# A nanobody against a helical face of RecX

A glycine sat in the middle of the site on regulatory protein RecX from Dialister pneumosintes, leaving the backbone of a helix exposed between two tyrosines. Everything said here about binding, structures and outcomes alike, came from computation and was not measured.

Target sequence: MKKLNKKPFDVALYLLGYRALSEYEIENKLKQKEYEKDEIEETIKKLKYYGYINDEQLGDEVFYSLKQRKVYGDSYIHSKLKYRGLSSNLHLSVSEEMEFAKNVINTKLHITNVDIKTKRKVAGFLSRRGFRTTVIYLILEKLKDNKFTK

Starting nanobody: EVQLQASGGGFVQPGGSLRLSCAASGYNLGRFDMGWFRQAPGKEREFVSAIGRGSSSTTYYADSVKGRFTISRDNSKNTVYLQMNSLRAEDTATYYCAPVLLPDGEVIRELYDYWGQGTQVTVSS

This is the structural model for those sequences.
Amino acid sequence: MKKLNKKPFDVALYLLGYRALSEYEIENKLKQKEYEKDEIEETIKKLKYYGYINDEQLGDEVFYSLKQRKVYGDSYIHSKLKYRGLSSNLHLSVSEEMEFAKNVINTKLHITNVDIKTKRKVAGFLSRRGFRTTVIYLILEKLKDNKFTK
Amino acid sequence: EVQLQASGGGFVQPGGSLRLSCAASGYNLGRFDMGWFRQAPGKEREFVSAIGRGSSSTTYYADSVKGRFTISRDNSKNTVYLQMNSLRAEDTATYYCAPVLLPDGEVIRELYDYWGQGTQVTVSS
């Protein structure tokens, strides 16, 4: 792999124009380009100082972007943040998870009858999308009443 | 490789005006403090103007162009502009755009070869 003969700060600026990146993501990309640890640390400090990276702000923006899709549970959103080296103090409420769970069931599942097989399918589906156990339980109770299909 | 497209250059008489544009595809210029630079044949590349990225969009100008040139940006079009009025023969140069560091006024000169080609401005009677 050809090493860029440019300062790591300039390479980081280049990368940031294509995508907003976390400190973790920049660090990894510079490591892949074989920059030295001390150079990378200095670059991260400069990027923070000049405001080109801000993990707290980016974490909240990514959380909000995923929330606006209205099809994910809270734990899924936070796992996606963690994968990028981000975190956020924002969380979905139980009410928000209930709304999103109903939304994704109505758009992705075509439930024609309610039996044990259907309940297991719904539970697994919601669990993989990061909905909390209390929300899944409540959805399964509402599935009996056919209330969330409306 | 970044493909910054500086455009809008041309041939103009002294006292005339030109508007330069700096645009990119797939690269968000709004994330950067941006600057214009120029280089005449046989001379060193020099700073012309810069504009900050924040909501304030603070502007900076070289003394030689103050009052004649106006830098602006339109992030919805991903474009930075340089309005050049009252042009003089000494403004003849190739004009480049590139990211810069502010508030130190530090210029990232090594990025010219990295950021793309410029646009020619020729002021002659």

Numbering ran sequentially along each chain, without an antibody scheme. In the starting model, the binder's CDR1 loop gathered around that glycine, target G17. CDR2 reached target Y50 and Y52, which CDR3 also met, along with the helix around target D10. Each design was made from the best so far, called the template, and compared with it.

## The base of CDR3

Design 1 changed I to V at position 108 and Y to N at position 114, and was far superior to the start by the score. Binder Y114 had rested against target K6 and Y14, whereas N114 had no lasting contact, nor did either residue at 108. Binder Y112 now lay against target Y14 and binder L111 reached target L13, although CDR1 lost some contacts. Removing the ring may have let CDR3 settle differently, but neither change was tested alone. Both were carried forward as the new template.

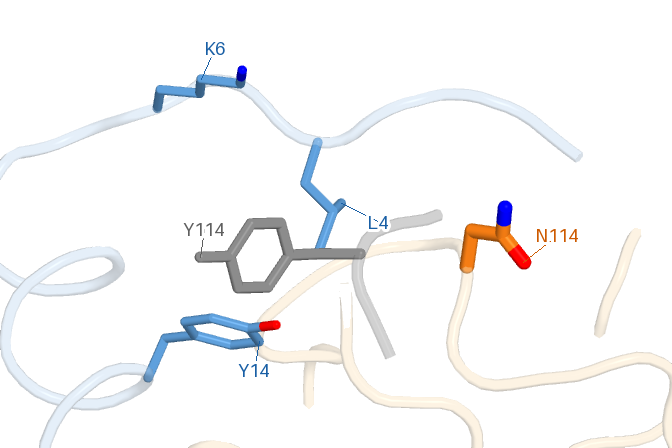
Y to N at position 114 near target L4, K6 and Y14, with the old side chain gray, the new one orange and target residues blue. Throughout, dashed lines are the polar contacts of just the one model drawn; a bond that most other predictions lack is treated as absent in the text.

## CDR1, CDR2 and the exposed target backbone

Design 2, with F to Y at position 32 and L to V at position 111, was predicted to be very damaging. Binder F32 had leaned on target L13 and G17, and the tyrosine added hydrogen bonds to their backbone. The shorter V111 kept target L13 but gave up D10 and Y14, and the template's salt bridge from binder R109 to target D10 disappeared. These losses may have outweighed the new bonds.

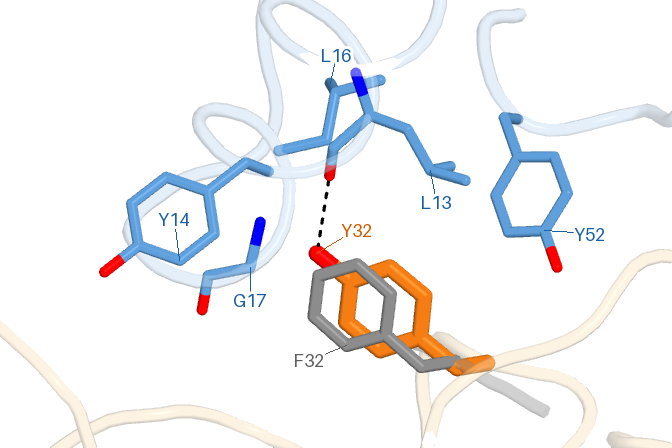
F to Y at position 32, among target L13, G17 and Y52.

G to E at position 26 and Y to F at position 27 made design 3 inferior by the score. Binder E26 lay against target Y18, which the glycine had only grazed. F27 still touched target Y14, G17 and Y18 but, lacking a hydroxyl, lost the hydrogen bond to the Y14 backbone. Binder V2 also lost its bond to that residue. Ring packing alone seemed insufficient, though the glutamate could have shared the blame.

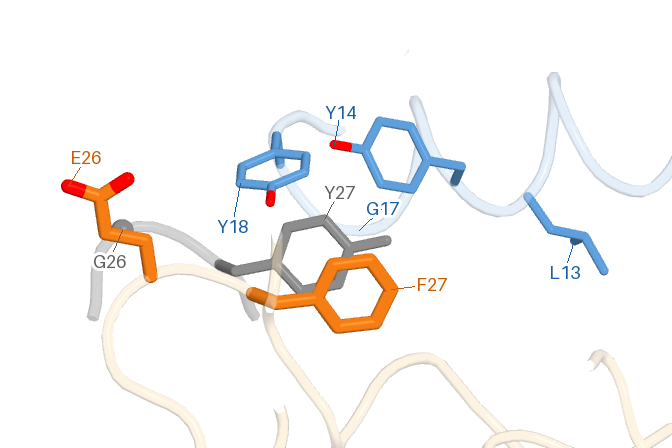
G to E at position 26 and Y to F at position 27, beside target Y14, G17 and Y18.

Design 4 combined R to Y at position 53 with L to W at position 111 and scored as far inferior. In the template, binder R53 hydrogen-bonded to the backbone of target Y50 and lay along Y52, while binder L111 fitted against target D10, L13 and Y14. The variant could not be placed reliably, so its contacts offered no explanation.

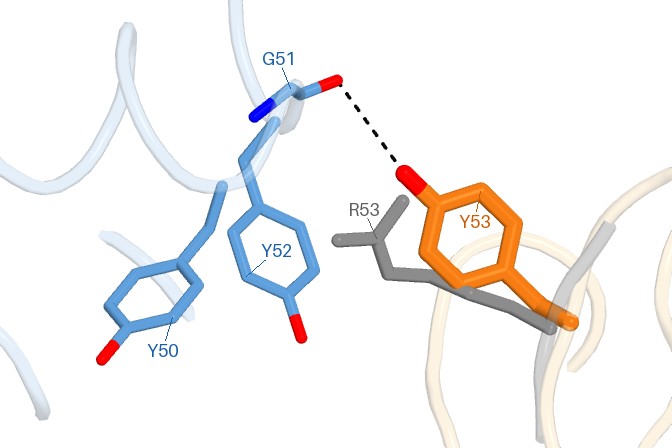
R to Y at position 53, next to target Y50, G51 and Y52.

In design 5, R to N at position 31 and E to T at position 110 were predicted to be severely damaging. Binder R31 had hydrogen-bonded to the backbone of target L16 and G17 and stretched across R19 and A20, whereas binder E110 had no stable partner. No trustworthy arrangement emerged. Arginine suits the free carbonyls at a helix end, and asparagine may have been too short to reach them.

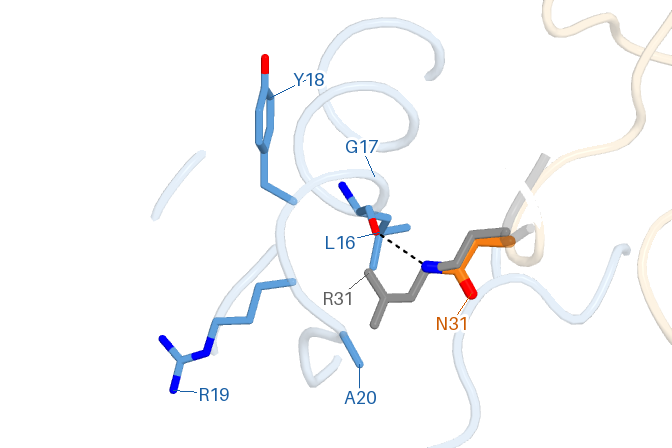
R to N at position 31, with target residues L16 through A20.

Design 6 changed R to K at position 31 and F to Y at position 32, and was far inferior by the score. Both original residues had touched target G17, and the variant's placement was uncertain. Lysine kept the charge but lacked arginine's flat array of hydrogen-bond donors. That might have mattered, but Y32 had also appeared in design 2 and was an equally plausible cause.

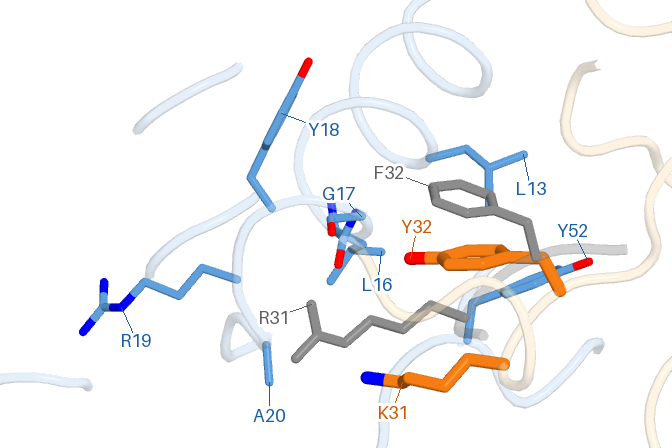
R to K at position 31 and F to Y at position 32, around target L13, L16, G17 and Y52.

R to E at position 31 with F to A at position 32, design 7, was predicted to be highly damaging. The complex was too uncertain to read new contacts from. Presumably glutamate could not donate the hydrogen bonds that arginine had made, and alanine could not cover target L13 and G17 as the ring had.

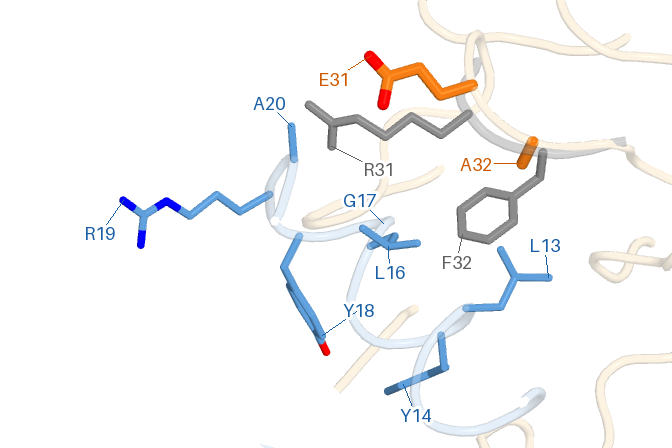
R to E at position 31 and F to A at position 32, laid onto the template's pose near target L13, L16 and G17.

## The contacts around target F9 and D10

Design 8 carried G to L at position 26 and L to V at position 111, and proved far inferior by the score. Binder L26 gained a firmer contact with target Y18, but V111 no longer held target D10, L13 or Y14. Binder V2 and Y27 also lost their hydrogen bonds to target Y14. As in design 2, valine appeared too short for this patch.

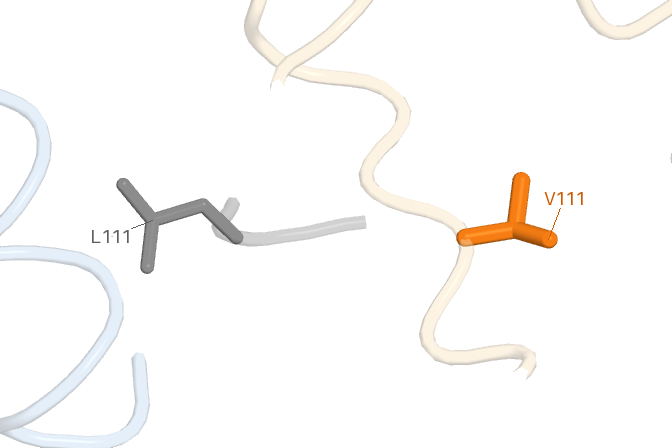
L to V at position 111, with the old binder laid onto the new pose and no target residue close enough to draw.

For design 9, L to D at position 101 and L to Y at position 111 were predicted to be very damaging. Binder L101 had touched target F9, next to the patch covered by binder L111, and the variant found no dependable position. Burying a carboxylate against a phenyl ring would probably be costly, although the tyrosine's part could not be separated.

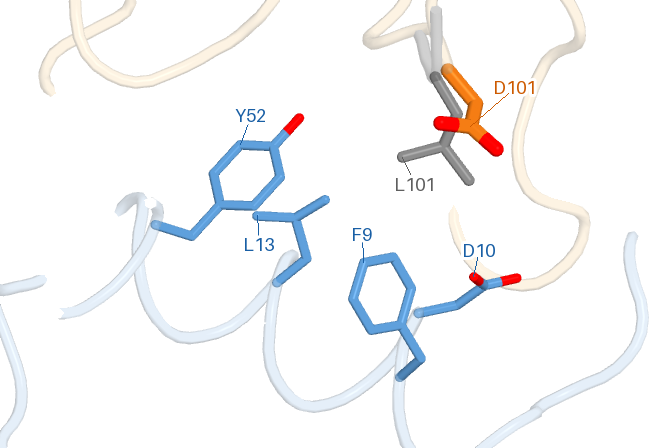
L to D at position 101, laid onto the template's pose by target F9, D10, L13 and Y52.

Design 10, R to Y at position 109 plus L to R at position 111, was far inferior by the score. Binder R109 had paired with target D10, despite lying near the like charge of target K7. Y109 made no lasting contact, and R111 only brushed target D10. Moving the positive charge along the loop apparently replaced neither the salt bridge nor the leucine's packing.

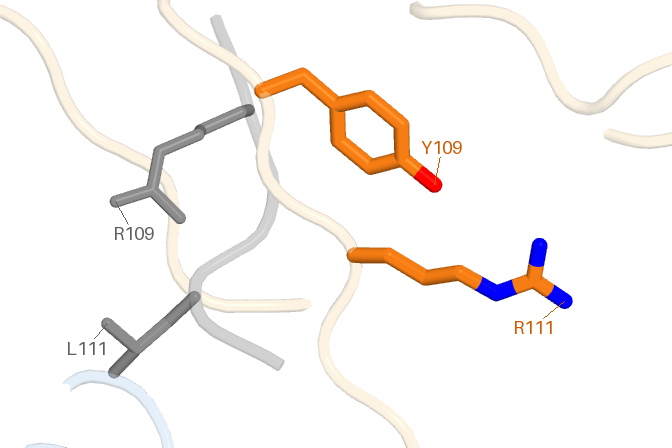
R to Y at position 109 and L to R at position 111, with the old binder laid onto the new pose and no target residue in range.

Changing L to H at position 111 and Y to V at position 112 in design 11 was predicted to be strongly damaging. Both old side chains had pressed against target D10 and Y14. H111 merely skimmed target K7 and D10, and V112 had no steady partner. The binder shifted and its R109 lost the salt bridge, suggesting that the pair had helped hold the loop in place.

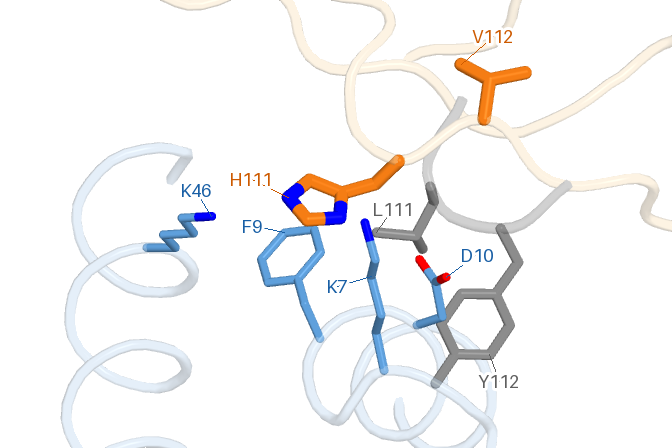
L to H at position 111 and Y to V at position 112 near target K7, F9 and D10, with the old binder laid onto the new pose.

Design 12 changed V to I at position 108 and R to S at position 109, and was far inferior by the score. The restored isoleucine just reached target Y50, while serine lost the salt bridge to target D10. Binder L111 and Y112 also came away from D10, so the arginine may have positioned its neighbours as well as supplying charge.

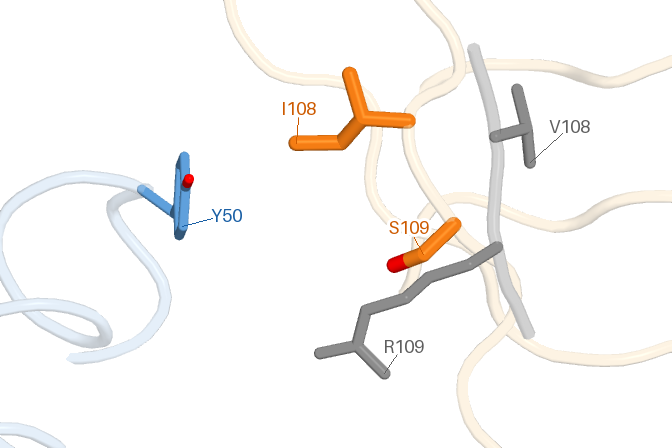
V to I at position 108 and R to S at position 109, with target Y50 and the old binder laid onto the new pose.

With L to R at position 111 and Y to A at position 112, design 13 was predicted to be severely damaging. Neither new residue kept the old contacts on the target helix. The binder moved, its R109 parted from target D10, and its Y27 switched its hydrogen bond from the backbone of target Y14 to that of L13. Like design 11, this suggested a need for sizeable, largely nonpolar side chains here.

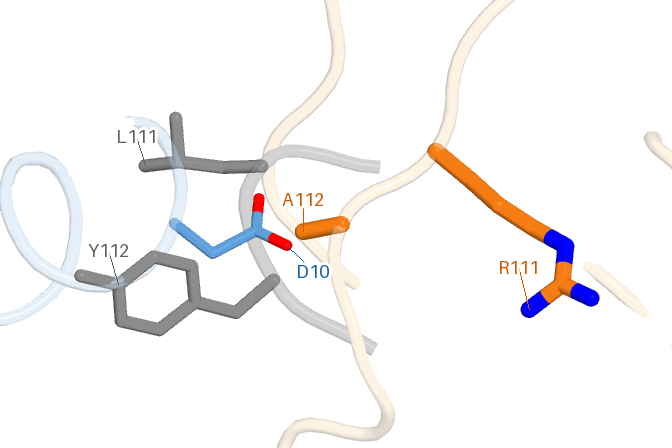
L to R at position 111 and Y to A at position 112 by target D10, with the old binder laid onto the new pose.

## The aromatic surface around target L13

Design 14 paired F to W at position 32 with L to K at position 101 and was far inferior by the score. Binder W32 kept target L13 but traded G17 for Y52, and binder K101 left target F9 for Y49 and Y50. The pose altered, and binder V2 and Y27 lost their hydrogen bonds to target Y14. The new contacts seemed to come at the expense of established ones.

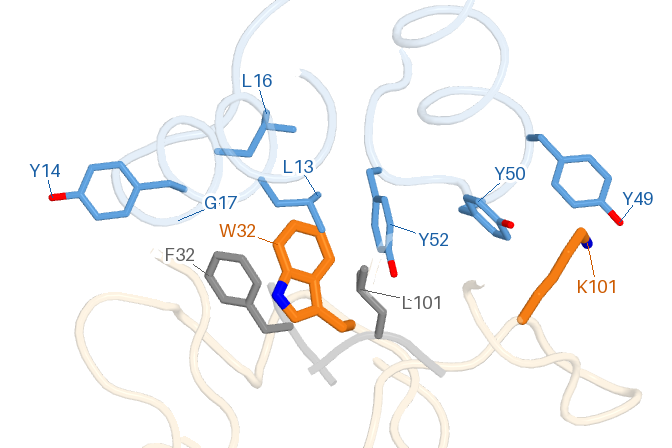
F to W at position 32 and L to K at position 101, among target L13, G17, Y49, Y50 and Y52.

In design 15, Y to A at position 27 and D to E at position 113 were predicted to be very damaging. Binder Y27 had covered target Y14, G17 and Y18, while binder D113 had no regular contact. The variant could not be positioned with confidence. Emptying the hollow above the target glycine was the likelier cause, though an effect on CDR3 shape remained possible.

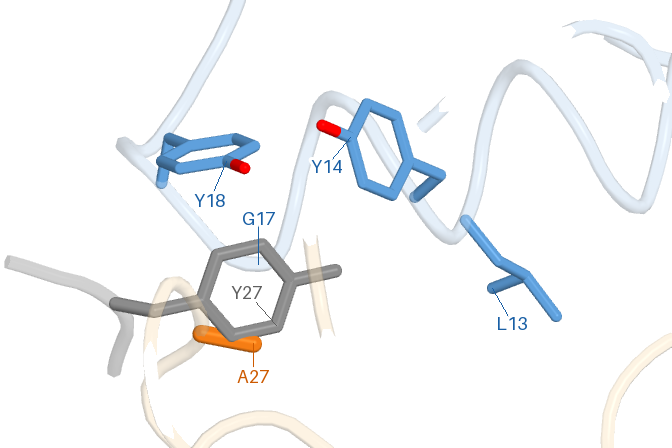
Y to A at position 27, over target L13, Y14, G17 and Y18.

Design 16 changed L to F at both positions 101 and 111, and was superior by the score. Where binder L101 had met only target F9, F101 spanned F9, L13, Y50 and Y52. Binder F111 preserved the leucine's contacts with target D10, L13 and Y14. Binder F32 regained target L16, while binder Y112 let go of target D10. The broader packing at 101 was a plausible reason for the gain, but neither change was isolated. Both were kept.

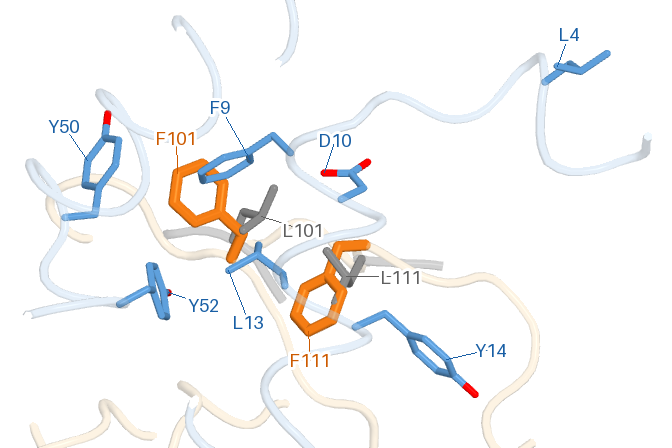
L to F at positions 101 and 111, against target F9, D10, L13, Y14, Y50 and Y52.

## The whole interface

Design 16 was the best overall, carrying F101, V108, F111 and N114. It was far superior to the start by the score, and its interface was predicted with confidence.

Final sequence: EVQLQASGGGFVQPGGSLRLSCAASGYNLGRFDMGWFRQAPGKEREFVSAIGRGSSSTTYYADSVKGRFTISRDNSKNTVYLQMNSLRAEDTATYYCAPVFLPDGEVVREFYDNWGQGTQVTVSS

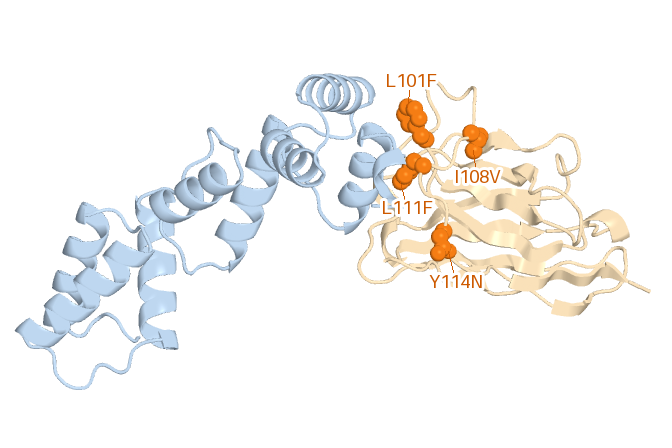
The final complex, with the target pale blue, the binder pale orange and side chains that differ from the start as orange spheres.

Because changes came in pairs, the preferences at single positions remained inferences. Around target G17, the predictions favored a binder that combined packing with hydrogen bonds to exposed backbone: tyrosine at 27, arginine at 31 and phenylalanine at 32, supported by the backbone of N28. Binder R53 bonded to the backbone of target Y50, and framework V2 and W115 flanked target Y14.

In CDR3, the predictions favored nonpolar side chains at 101 and 111, with paired phenylalanines ahead of leucines. They also favored arginine at 109 for target D10, tyrosine at 112 for target Y14, and asparagine over tyrosine at 114 when accompanied by V108. They argued against charge at 101, against short, polar or charged residues at 111, and against tyrosine or tryptophan at either 111 or 32. Designs that replaced Y27, R31, R53, R109 or Y112 all scored as inferior, even those that gained contacts elsewhere.